Reshaping an antibody against TipA

An arginine juts from a helix of our target, offering a binder both a positive charge and a long stem to lie against. The target is the MerR-type helix-turn-helix domain of TipA, a transcriptional activator from Streptomyces coelicolor, and the binder was an antibody Fv.

The target sequence: MSYSVGQVAGFAGVTVRTLHHYDDIGLLVPSERSHAGHRRYSDADLDRLQQILFYRELGFPLDEVAALLDD

The starting heavy and light chains: VH: EVQLVQSGAEVKKPGESLKISCKGSGYSFTDYSIGWVRQMPGKGLEWMGDITIKRGKTTYSEKFKVQVTISADKSISTAYLQWSSLKASDTAMYYCARFGFGPGSPNIIDFDYWGQGTLVTVSS VL: DIVMTQTPLSLSVTPGQPASISCRSSQSLLLSNGDSMLHWYLQKPGQSPQLLIYKASNRASGVPDRFSGSGSGTDFTLKISRVEAEDVGVYYCSQSLSLPITFGQGTKVEIK

Predicted structure:
Amino acid sequence: MSYSVGQVAGFAGVTVRTLHHYDDIGLLVPSERSHAGHRRYSDADLDRLQQILFYRELGFPLDEVAALLDD
Amino acid sequence: EVQLVQSGAEVKKPGESLKISCKGSGYSFTDYSIGWVRQMPGKGLEWMGDITIKRGKTTYSEKFKVQVTISADKSISTAYLQWSSLKASDTAMYYCARFGFGPGSPNIIDFDYWGQGTLVTVSS
Amino acid sequence: DIVMTQTPLSLSVTPGQPASISCRSSQSLLLSNGDSMLHWYLQKPGQSPQLLIYKASNRASGVPDRFSGSGSGTDFTLKISRVEAEDVGVYYCSQSLSLPITFGQGTKVEIK
């Protein structure tokens, strides 16, 4: 249900730094934070991440991916 | 085309302040990070830190975190590296570089575009 | 910190001959998707560094195919099949798996 940044990085084959960047630019914002302030990702967040990976593999630039997903 | 244009060479004395700039063009400036890399004369490359432009979030190398300040002004697509009090040991070439994503890659790879460098000379 | 060790530190090559540069990381750079987060840069004399190879083996745009990268995990190699005059400069490997970002010491390539 809820996943840490390290778990998501492992599942998706991305770096923790990449996930932090996605959060910082608003592309993938984790749904929750733990009491200690750590990022927590939902199943919906993982679905959005998979969509990001899909469009990136097709060659869409980062700003276009954000626009496509927020339609 | 992606370009990073840095401010010109500086000659300073120890104790003086300095702020150098890096202006990005040809891409969505706020969707990327800008990093700073030091190259001391005759030496290799050292990552100093970076800034995520959109939120102004900075990350510093432990070596540099008390020595420099990284900032940005997104309204003019410019990142900055700043010293409050220069030392002779700060004499070096300073590069800005954009963190890139390779074609079809979801991951930040490393520096895909570099500025031309700013030579900073600090001497009495 | 992930330490990046390059060998050799200096290389003098007869024009048209191959060159090979090794980079070793103190920790595996491998992601679960099979990518190694190892990159190569060339700094030509008087110029800023330029990205040459990313993710161990992918040539950046505009890089001639005489440059190739190989390796995975901790051991990586950059090869130049036929060194040309324009290839002189200092070659750096770097890792982007974790912070701090770290570079190898550099390998200076010269024409003899």
């Amino acid at each position: 249900m809820s996943y840490s940044v390290g778990q998501v990085a492992g599942f998706a084959g991305v770096t923790v730094r990449t996930l932090h960047h996605y959060d910082d630019i608003g592309l993938l914002v984790p749904s929750e934070r733990s009491h200690a302030g750590h990022r927590r990702y939902s199943d919906a967040d993982l679905d959005r991440l998979q969509q990001i990976l899909f469009y990136r593999e097709l060659g869409f630039p980062l700003d276009e991916v954000a626009a496509l997903l927020d339609d | 085309e992606v370009q990073l244009v840095q401010s010109g060479a500086e000659v300073k004395k120890p104790g003086e302040s300095l702020k150098i700039s890096c202006k990005g063009s040809g891409y969505s400036f706020t969707d990327y990070s800008i990093g700073w890399v030091r190259q001391m004369p005759g030496k290799g490359l050292e990552w100093m830190g970076d800034i995520t432009i959109k939120r102004g979030k900075t990350t510093y190398s432990e070596k540099f975190k008390v020595q420099v300040t990284i900032s940005a002004d997104k309204s003019i697509s410019t990142a900055y590296l700043q010293w409050s009090s220069l030392k002779a040991s700060d004499t070096a070439m300073y590069y800005c570089a954009r963190f890139g994503f390779g074609p079809g890659s979801p991951n930040i790879i490393d520096f895909d575009y570099w500025g031309q460098g700013t030579l900073v000379t600090v001497s009495s | 910190d992930i330490v990046m060790t390059q060998t050799p530190l200096s290389l003098s090559v007869t024009p048209g001959q191959p060159a090979s540069i090794s980079c070793r990381s103190s920790q595996s750079l491998l992601l679960s998707n099979g990518d190694s987060m190892l990159h190569w840069y060339l700094q030509k004399p008087g110029q800023s560094p330029q990205l040459l190879i990313y993710k161990a083996s992918n040539r950046a745009s505009g890089v001639p195919d005489r440059f190739s990268g190989s390796g995975s995990g901790t051991d990586f190699t950059l090869k130049i099949s036929r060194v040309e005059a324009e290839d002189v400069g200092v070659y750096y490997c770097s890792q982007s798996l974790s912070l701090p970002i770290t570079f190898g010491q550099g390998t200076k390539v010269e024409i003899k």

Every structure and outcome here was computed, so statements about binding describe the predicted interface and were never tested by experiment. Numbering runs sequentially along each chain. I'll mark antibody residues as heavy or light, and the rest belong to the target.

At the start, that arginine, Arg17, formed a salt bridge with heavy Asp50. The third heavy loop lay across Thr18, His21 and Tyr22 and reached Arg56. The second met Asp24 and Ile25, while the first light loop sat by Gly13 and Thr15.

The first trial changed heavy phenylalanine 99 to methionine and heavy asparagine 107 to threonine, both in the third loop. Computed binding went up slightly, making this the running best. The methionine only grazed Arg17, where the ring had rested, and the arginine's salt bridge moved to heavy Asp110. The threonine leaned on Thr15 but gave up hydrogen bonds to Gly13, Thr15 and Thr18, so the contacts don't readily explain the gain.

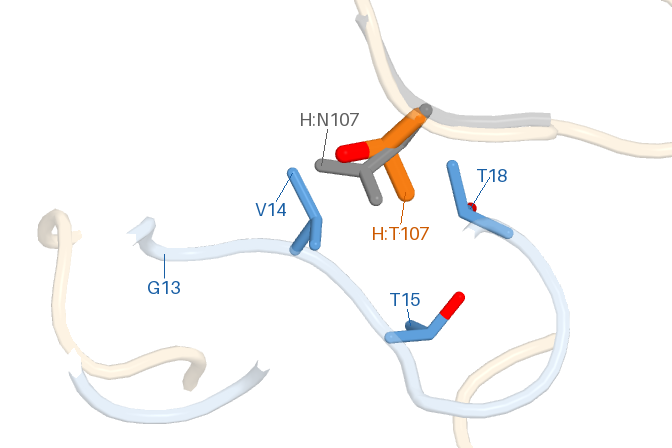
Heavy asparagine 107 to threonine beside Gly13, Val14, Thr15 and Thr18, with the old side chain gray, the new one orange and target residues blue. Only one of the repeated predictions is pictured each time, with dashes for its possible hydrogen bonds; the text counts only contacts that most of the models share.

Next came heavy isoleucine 108 to leucine, which left predicted affinity about the same. The isomer kept the backbone hydrogen bond to Thr18 and shifted its packing from His21 to Arg17, apparently an even trade. It was not kept.

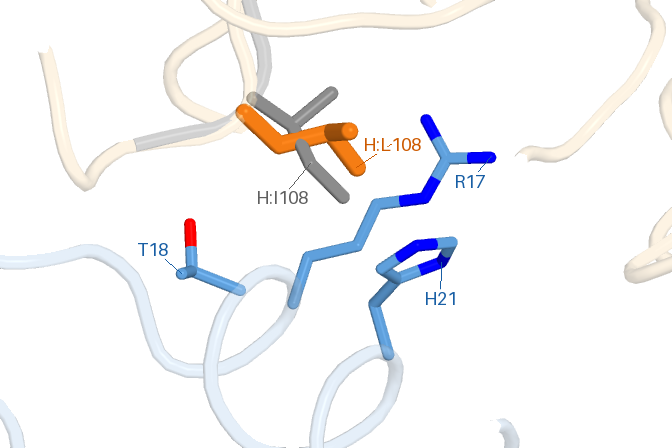
Heavy isoleucine 108 to leucine, with Arg17, Thr18 and His21.

Changing heavy aspartate 31 to serine and heavy lysine 57 to tyrosine also left computed binding level. The serine, in the first loop, removed a negative charge near Asp63, and the tyrosine, in the second, settled against Asp24. Both look helpful, yet the running best stayed as it was.

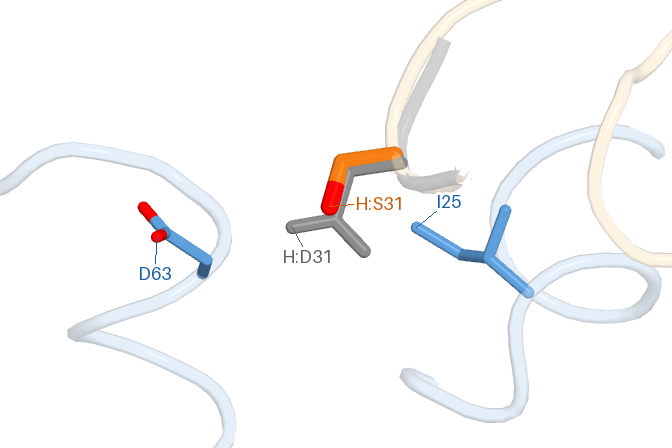
Heavy aspartate 31 to serine, with Ile25 and Asp63.

The following trial combined heavy lysine 54 to alanine, heavy isoleucine 108 to leucine and light leucine 97 to asparagine. Predicted affinity was lower. Alanine could not replace the lysine's hydrogen bond to the Ile25 backbone, and light Asn97 lost a faint contact with Thr15. Since heavy Leu108 had been neutral alone, the other substitutions were the likelier causes.

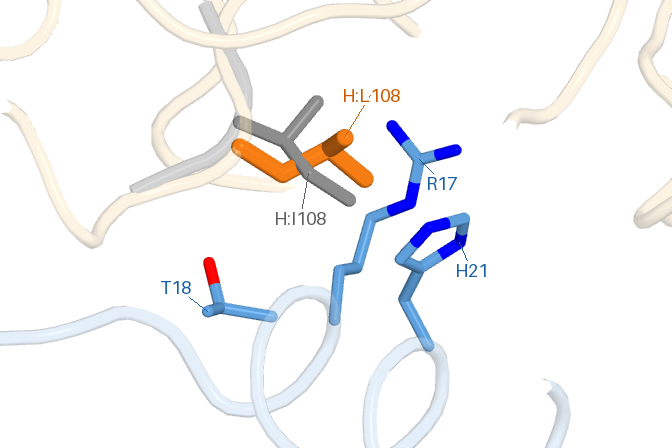
Heavy isoleucine 108 to leucine beside Arg17, Thr18 and His21.

Then heavy serine 105 went to valine, heavy threonine 107 back to asparagine, and heavy isoleucine 108 to leucine. Computed binding went up sharply, and all three were carried forward. The asparagine, whose amide can both donate and accept hydrogen bonds, again engaged Thr18 and the backbone of Gly13 and Thr15. The leucine now spanned Arg17, Thr18 and His21, while the valine preserved a backbone bond to Arg56. They may have worked together, and none can take the credit alone.

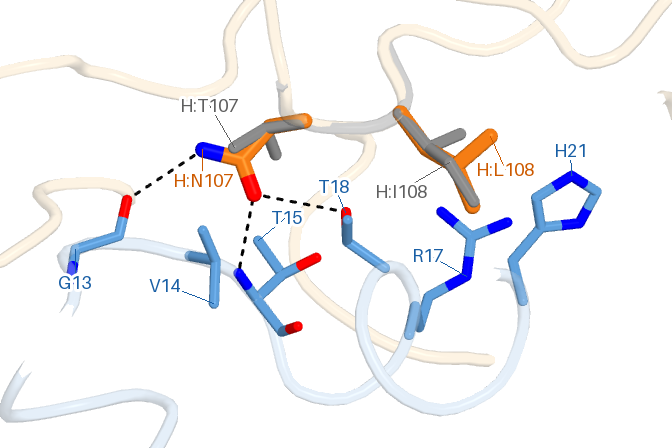
Heavy threonine 107 to asparagine and isoleucine 108 to leucine, with Gly13, Thr15, Arg17, Thr18 and His21.

On that new running best, heavy serine 33 to histidine with light isoleucine 101 to tyrosine was expected to give a much weaker binder. Both newcomers hydrogen-bonded to Arg17, and the histidine also bonded to His21. But Arg17 lost its nonpolar contact with the isoleucine and swapped heavy Asp110 for heavy Asp50. Perhaps the rings crowded it.

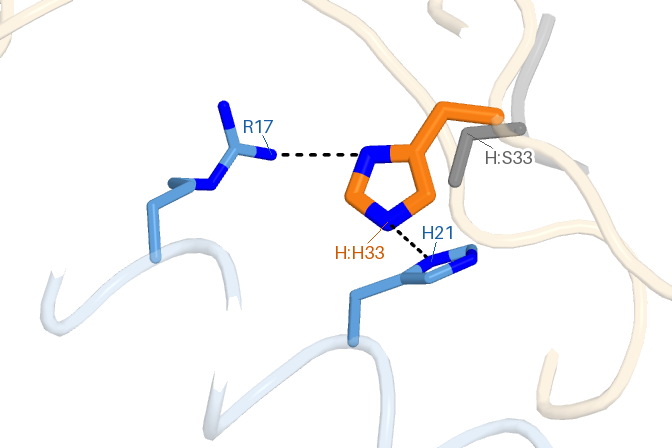
Heavy serine 33 to histidine, with Arg17 and His21.

Heavy phenylalanine 29 to leucine was tried alone. Predicted affinity was higher, and this became the running best. Neither side chain made steady contact with the target, so the contacts offer no explanation, though the first heavy loop may have settled differently.

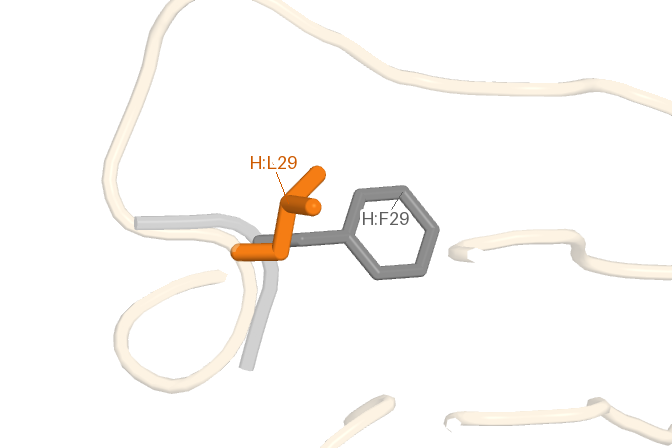
Heavy phenylalanine 29 to leucine, with no target residue near enough to draw.

With heavy threonine 52 to tyrosine, heavy arginine 55 to lysine and heavy phenylalanine 101 to tryptophan, computed binding went down steeply. The tyrosine gained packing against His21 and Ile25, but the lysine lost the arginine's hydrogen bond to the Asp24 backbone, and the tryptophan lost contact with Tyr22. Heavy Lys54 also lost its bond to Ile25, suggesting that the bigger rings disturbed their neighbours.

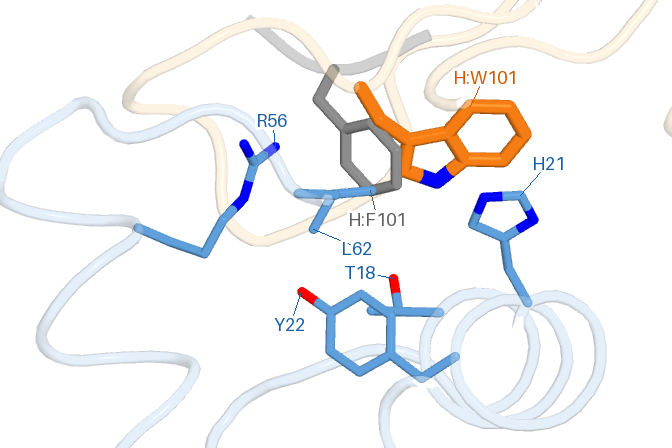
Heavy phenylalanine 101 to tryptophan among His21, Tyr22, Arg56 and Leu62.

Heavy aspartate 31 to valine, paired with light serine 96 to tryptophan, made predicted affinity far lower. The valine kept the backbone bond to His21 and lay against Leu62 and Asp63. The tryptophan lost the serine's backbone bond to Arg17, and heavy Leu108 no longer nestled against Arg17 or Thr18. Bulk near the arginine was a plausible cause.

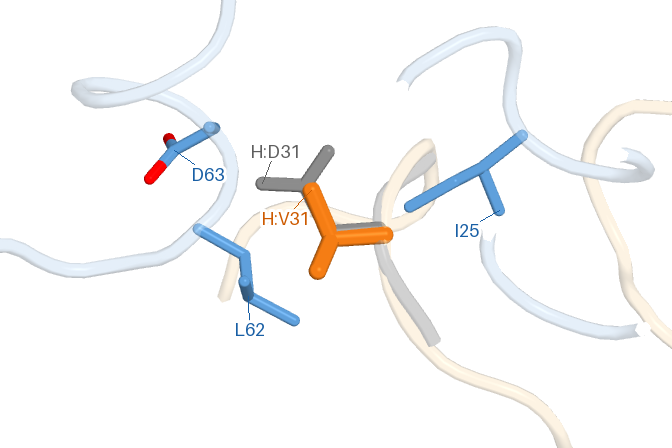
Heavy aspartate 31 to valine, with Ile25, Leu62 and Asp63.

Another trial took heavy serine 28 to arginine, light leucine 97 to valine and light leucine 99 to aspartate. The result was expected to be a weaker binder. New salt bridges joined heavy Arg28 to Asp63 and light Asp99 to Arg17, but Arg17 parted from heavy Asp110, light Ser96 and light Ile101. Charges must shed water to pair, and these may not have repaid that cost.

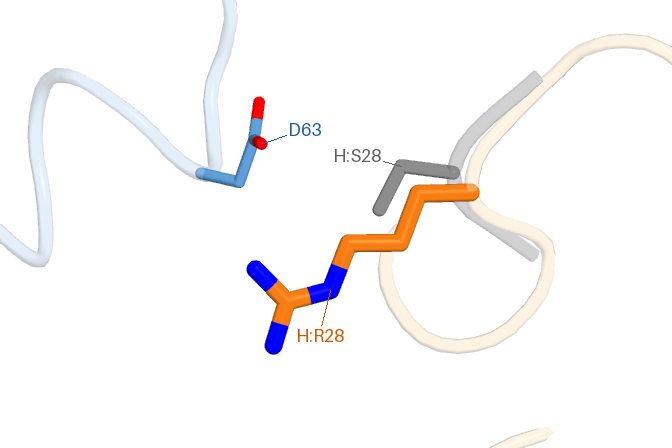
Heavy serine 28 to arginine beside Asp63.

When heavy arginine 55 went to asparagine and heavy asparagine 107 to tryptophan, computed binding went down. The shorter heavy Asn55 lost the bond to Asp24. The antibody shifted, with the tryptophan lying against Arg56, Gly59, Phe60 and Pro61, probably because it could not fit the asparagine's niche.

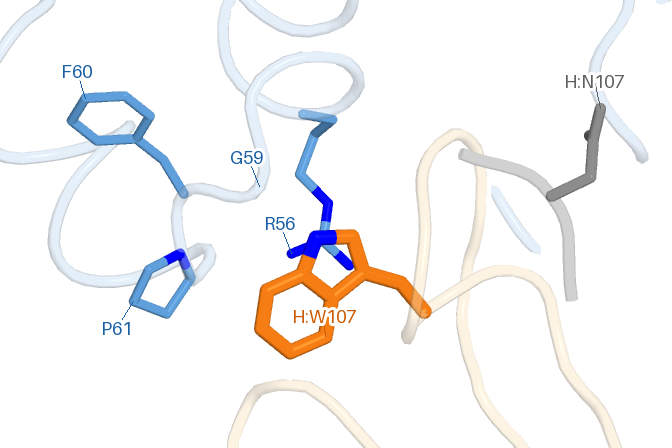
Heavy asparagine 107 to tryptophan by Arg56, Gly59, Phe60 and Pro61, with the old binder laid onto the new pose.

Heavy lysine 57 to tyrosine, heavy glycine 102 to tryptophan and light leucine 97 to asparagine came together, and predicted affinity was much lower. The antibody could not be placed reliably, so we have no new contacts to read. The glycine had sat by Arg56, and a lack of room there is only a guess.

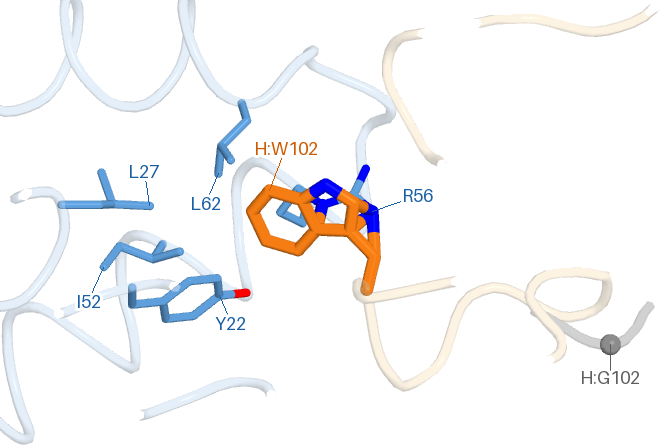
Heavy glycine 102 to tryptophan near Tyr22, Arg56 and Leu62, with the old binder laid onto the new pose.

After heavy proline 106 to glutamine and light isoleucine 101 to tryptophan, computed binding fell a long way. The glutamine added a hydrogen bond to the Leu53 backbone but lost the proline's packing against Arg56, while the tryptophan still lay on Arg17. Losing proline's stiffness or adding bulk by the arginine could each have hurt.

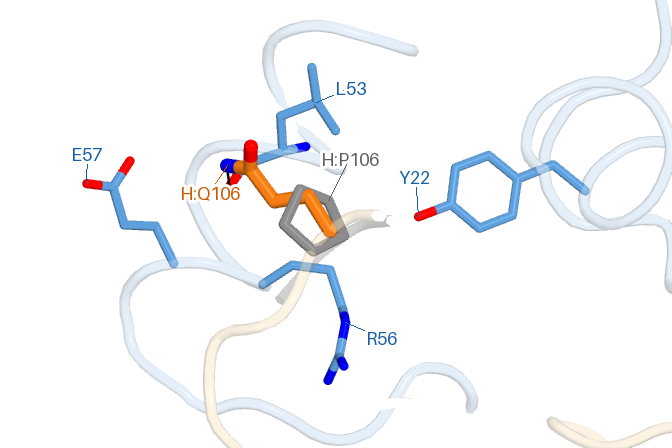
Heavy proline 106 to glutamine, with Tyr22, Leu53, Arg56 and Glu57.

Heavy glycine 104 to glutamate, heavy asparagine 107 to methionine and light serine 32 to asparagine gave what was expected to be a far weaker binder. The glutamate pressed against Glu57, acid beside acid. The methionine touched Val14 and Thr18 without the amide's hydrogen bonds, and light Asn32 kept the serine's bond to Gly10 but not to Gly13.

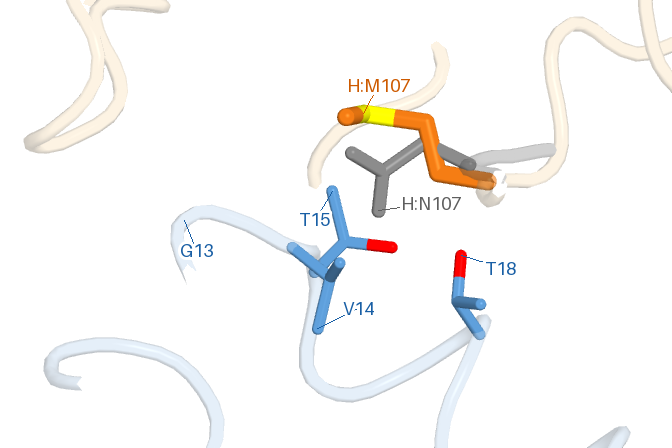
Heavy asparagine 107 to methionine, with Gly13, Val14, Thr15 and Thr18.

Next, heavy methionine 99 returned to phenylalanine, heavy valine 105 to serine and heavy leucine 108 to isoleucine. Predicted affinity was far lower. The ring regained Arg17, but packing against Thr18 was lost, as were heavy Phe101's contact with Tyr22 and heavy Asp110's salt bridge. Heavy Asn107 was present on both sides of this comparison, so the other three evidently mattered as a group.

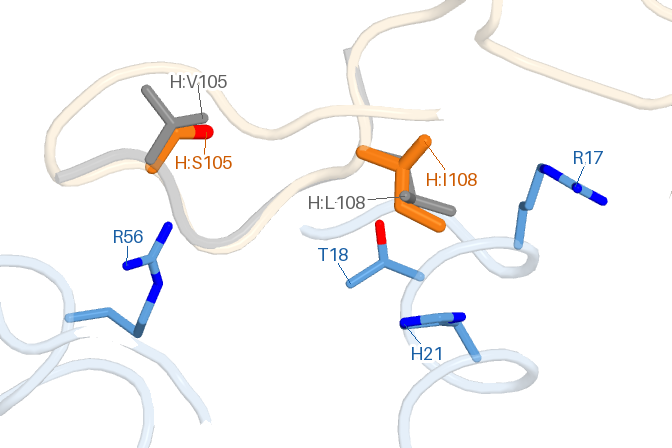
Heavy leucine 108 to isoleucine and valine 105 to serine, with Arg17, Thr18, His21 and Arg56.

Heavy phenylalanine 101 to tyrosine added just a hydroxyl, and computed binding went down sharply. The ring still met His21, Tyr22 and Leu62, and even gained a hydrogen bond to His21, so the contacts alone don't explain it. This pocket may resist anything larger or more polar than phenylalanine, which would also fit the earlier tryptophan.

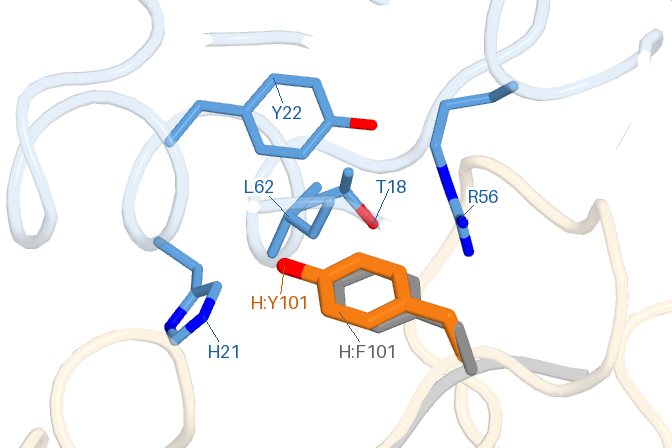
Heavy phenylalanine 101 to tyrosine among His21, Tyr22, Arg56 and Leu62.

A design with heavy lysine 54 to valine and heavy leucine 108 to serine was expected to bind much more weakly. The valine let go of Ile25. The serine hydrogen-bonded to Arg17 but seemed too small and polar to cover the helix face as leucine had, and the backbone bond to Thr18 went too.

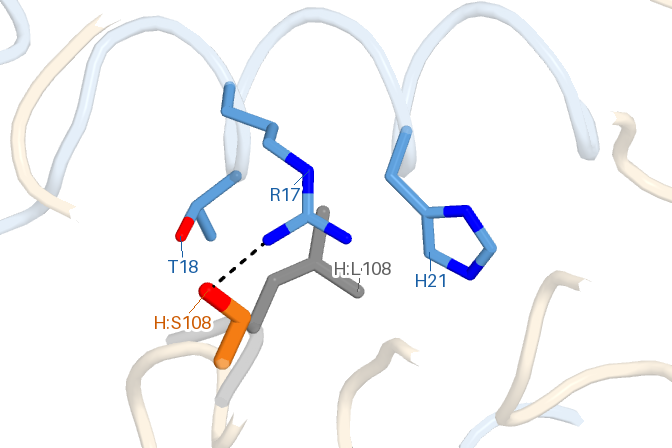
Heavy leucine 108 to serine, with Arg17, Thr18 and His21.

For heavy asparagine 107 to lysine with light leucine 97 to isoleucine, predicted affinity was much lower. The lysine found no steady partner, the isoleucine only brushed Thr15, and the antibody shifted. A long, charged side chain probably suited this niche poorly, whereas the compact threonine had been tolerated.

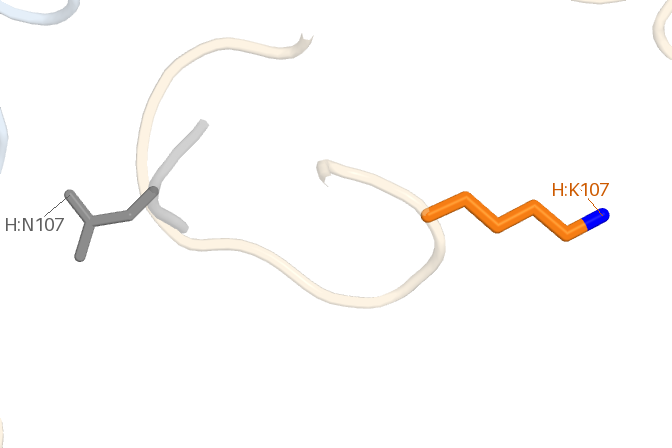
Heavy asparagine 107 to lysine, with the old binder laid onto the new pose and no target residue near enough to draw.

The best design overall was therefore the one from the seventh trial, differing from the start by heavy Leu29, Met99, Val105 and Leu108. Its predicted affinity was far higher than the starting design's, although its modelled interface was only moderately certain.

Its sequence: VH: EVQLVQSGAEVKKPGESLKISCKGSGYSLTDYSIGWVRQMPGKGLEWMGDITIKRGKTTYSEKFKVQVTISADKSISTAYLQWSSLKASDTAMYYCARMGFGPGVPNLIDFDYWGQGTLVTVSS VL: DIVMTQTPLSLSVTPGQPASISCRSSQSLLLSNGDSMLHWYLQKPGQSPQLLIYKASNRASGVPDRFSGSGSGTDFTLKISRVEAEDVGVYYCSQSLSLPITFGQGTKVEIK

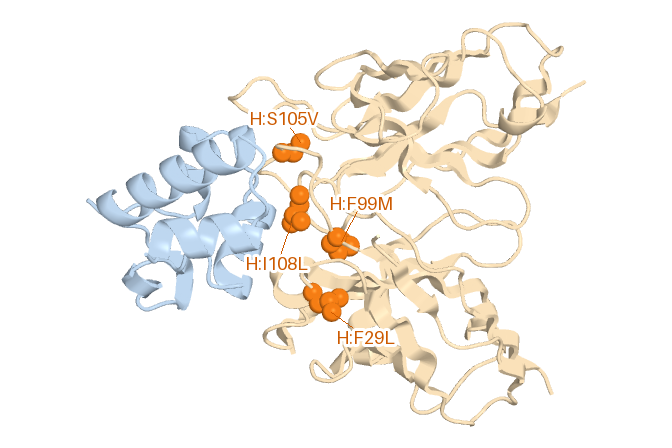
The final complex, with the target pale blue, the binder pale orange and side chains that differ from the start as orange spheres.

So what does this target want? The predictions favor an interface carried by the third heavy loop. That means heavy Phe101's plain ring against His21, Tyr22 and Leu62, heavy Pro106 against Leu53 and Arg56, and heavy Asn107's compact amide bonding to Gly13, Thr15 and Thr18. Nonpolar heavy Leu108 covers the helix, in company with heavy Met99 and Val105, and away from the interface leucine is favored over phenylalanine at heavy 29.

Around Arg17, they favor the charge of heavy Asp110 and the aliphatic side chains of light Leu99 and Ile101. At the edge, they favor long donors, heavy Lys54 and Arg55, that reach the backbone of Ile25 and Asp24. They disfavor new rings around Arg17, long or bulky side chains at heavy 107, and a hydroxyl on heavy Phe101. Most of these lessons came from grouped substitutions and remain inferences, but repeatedly an extra hydrogen bond or salt bridge was not enough to raise predicted affinity.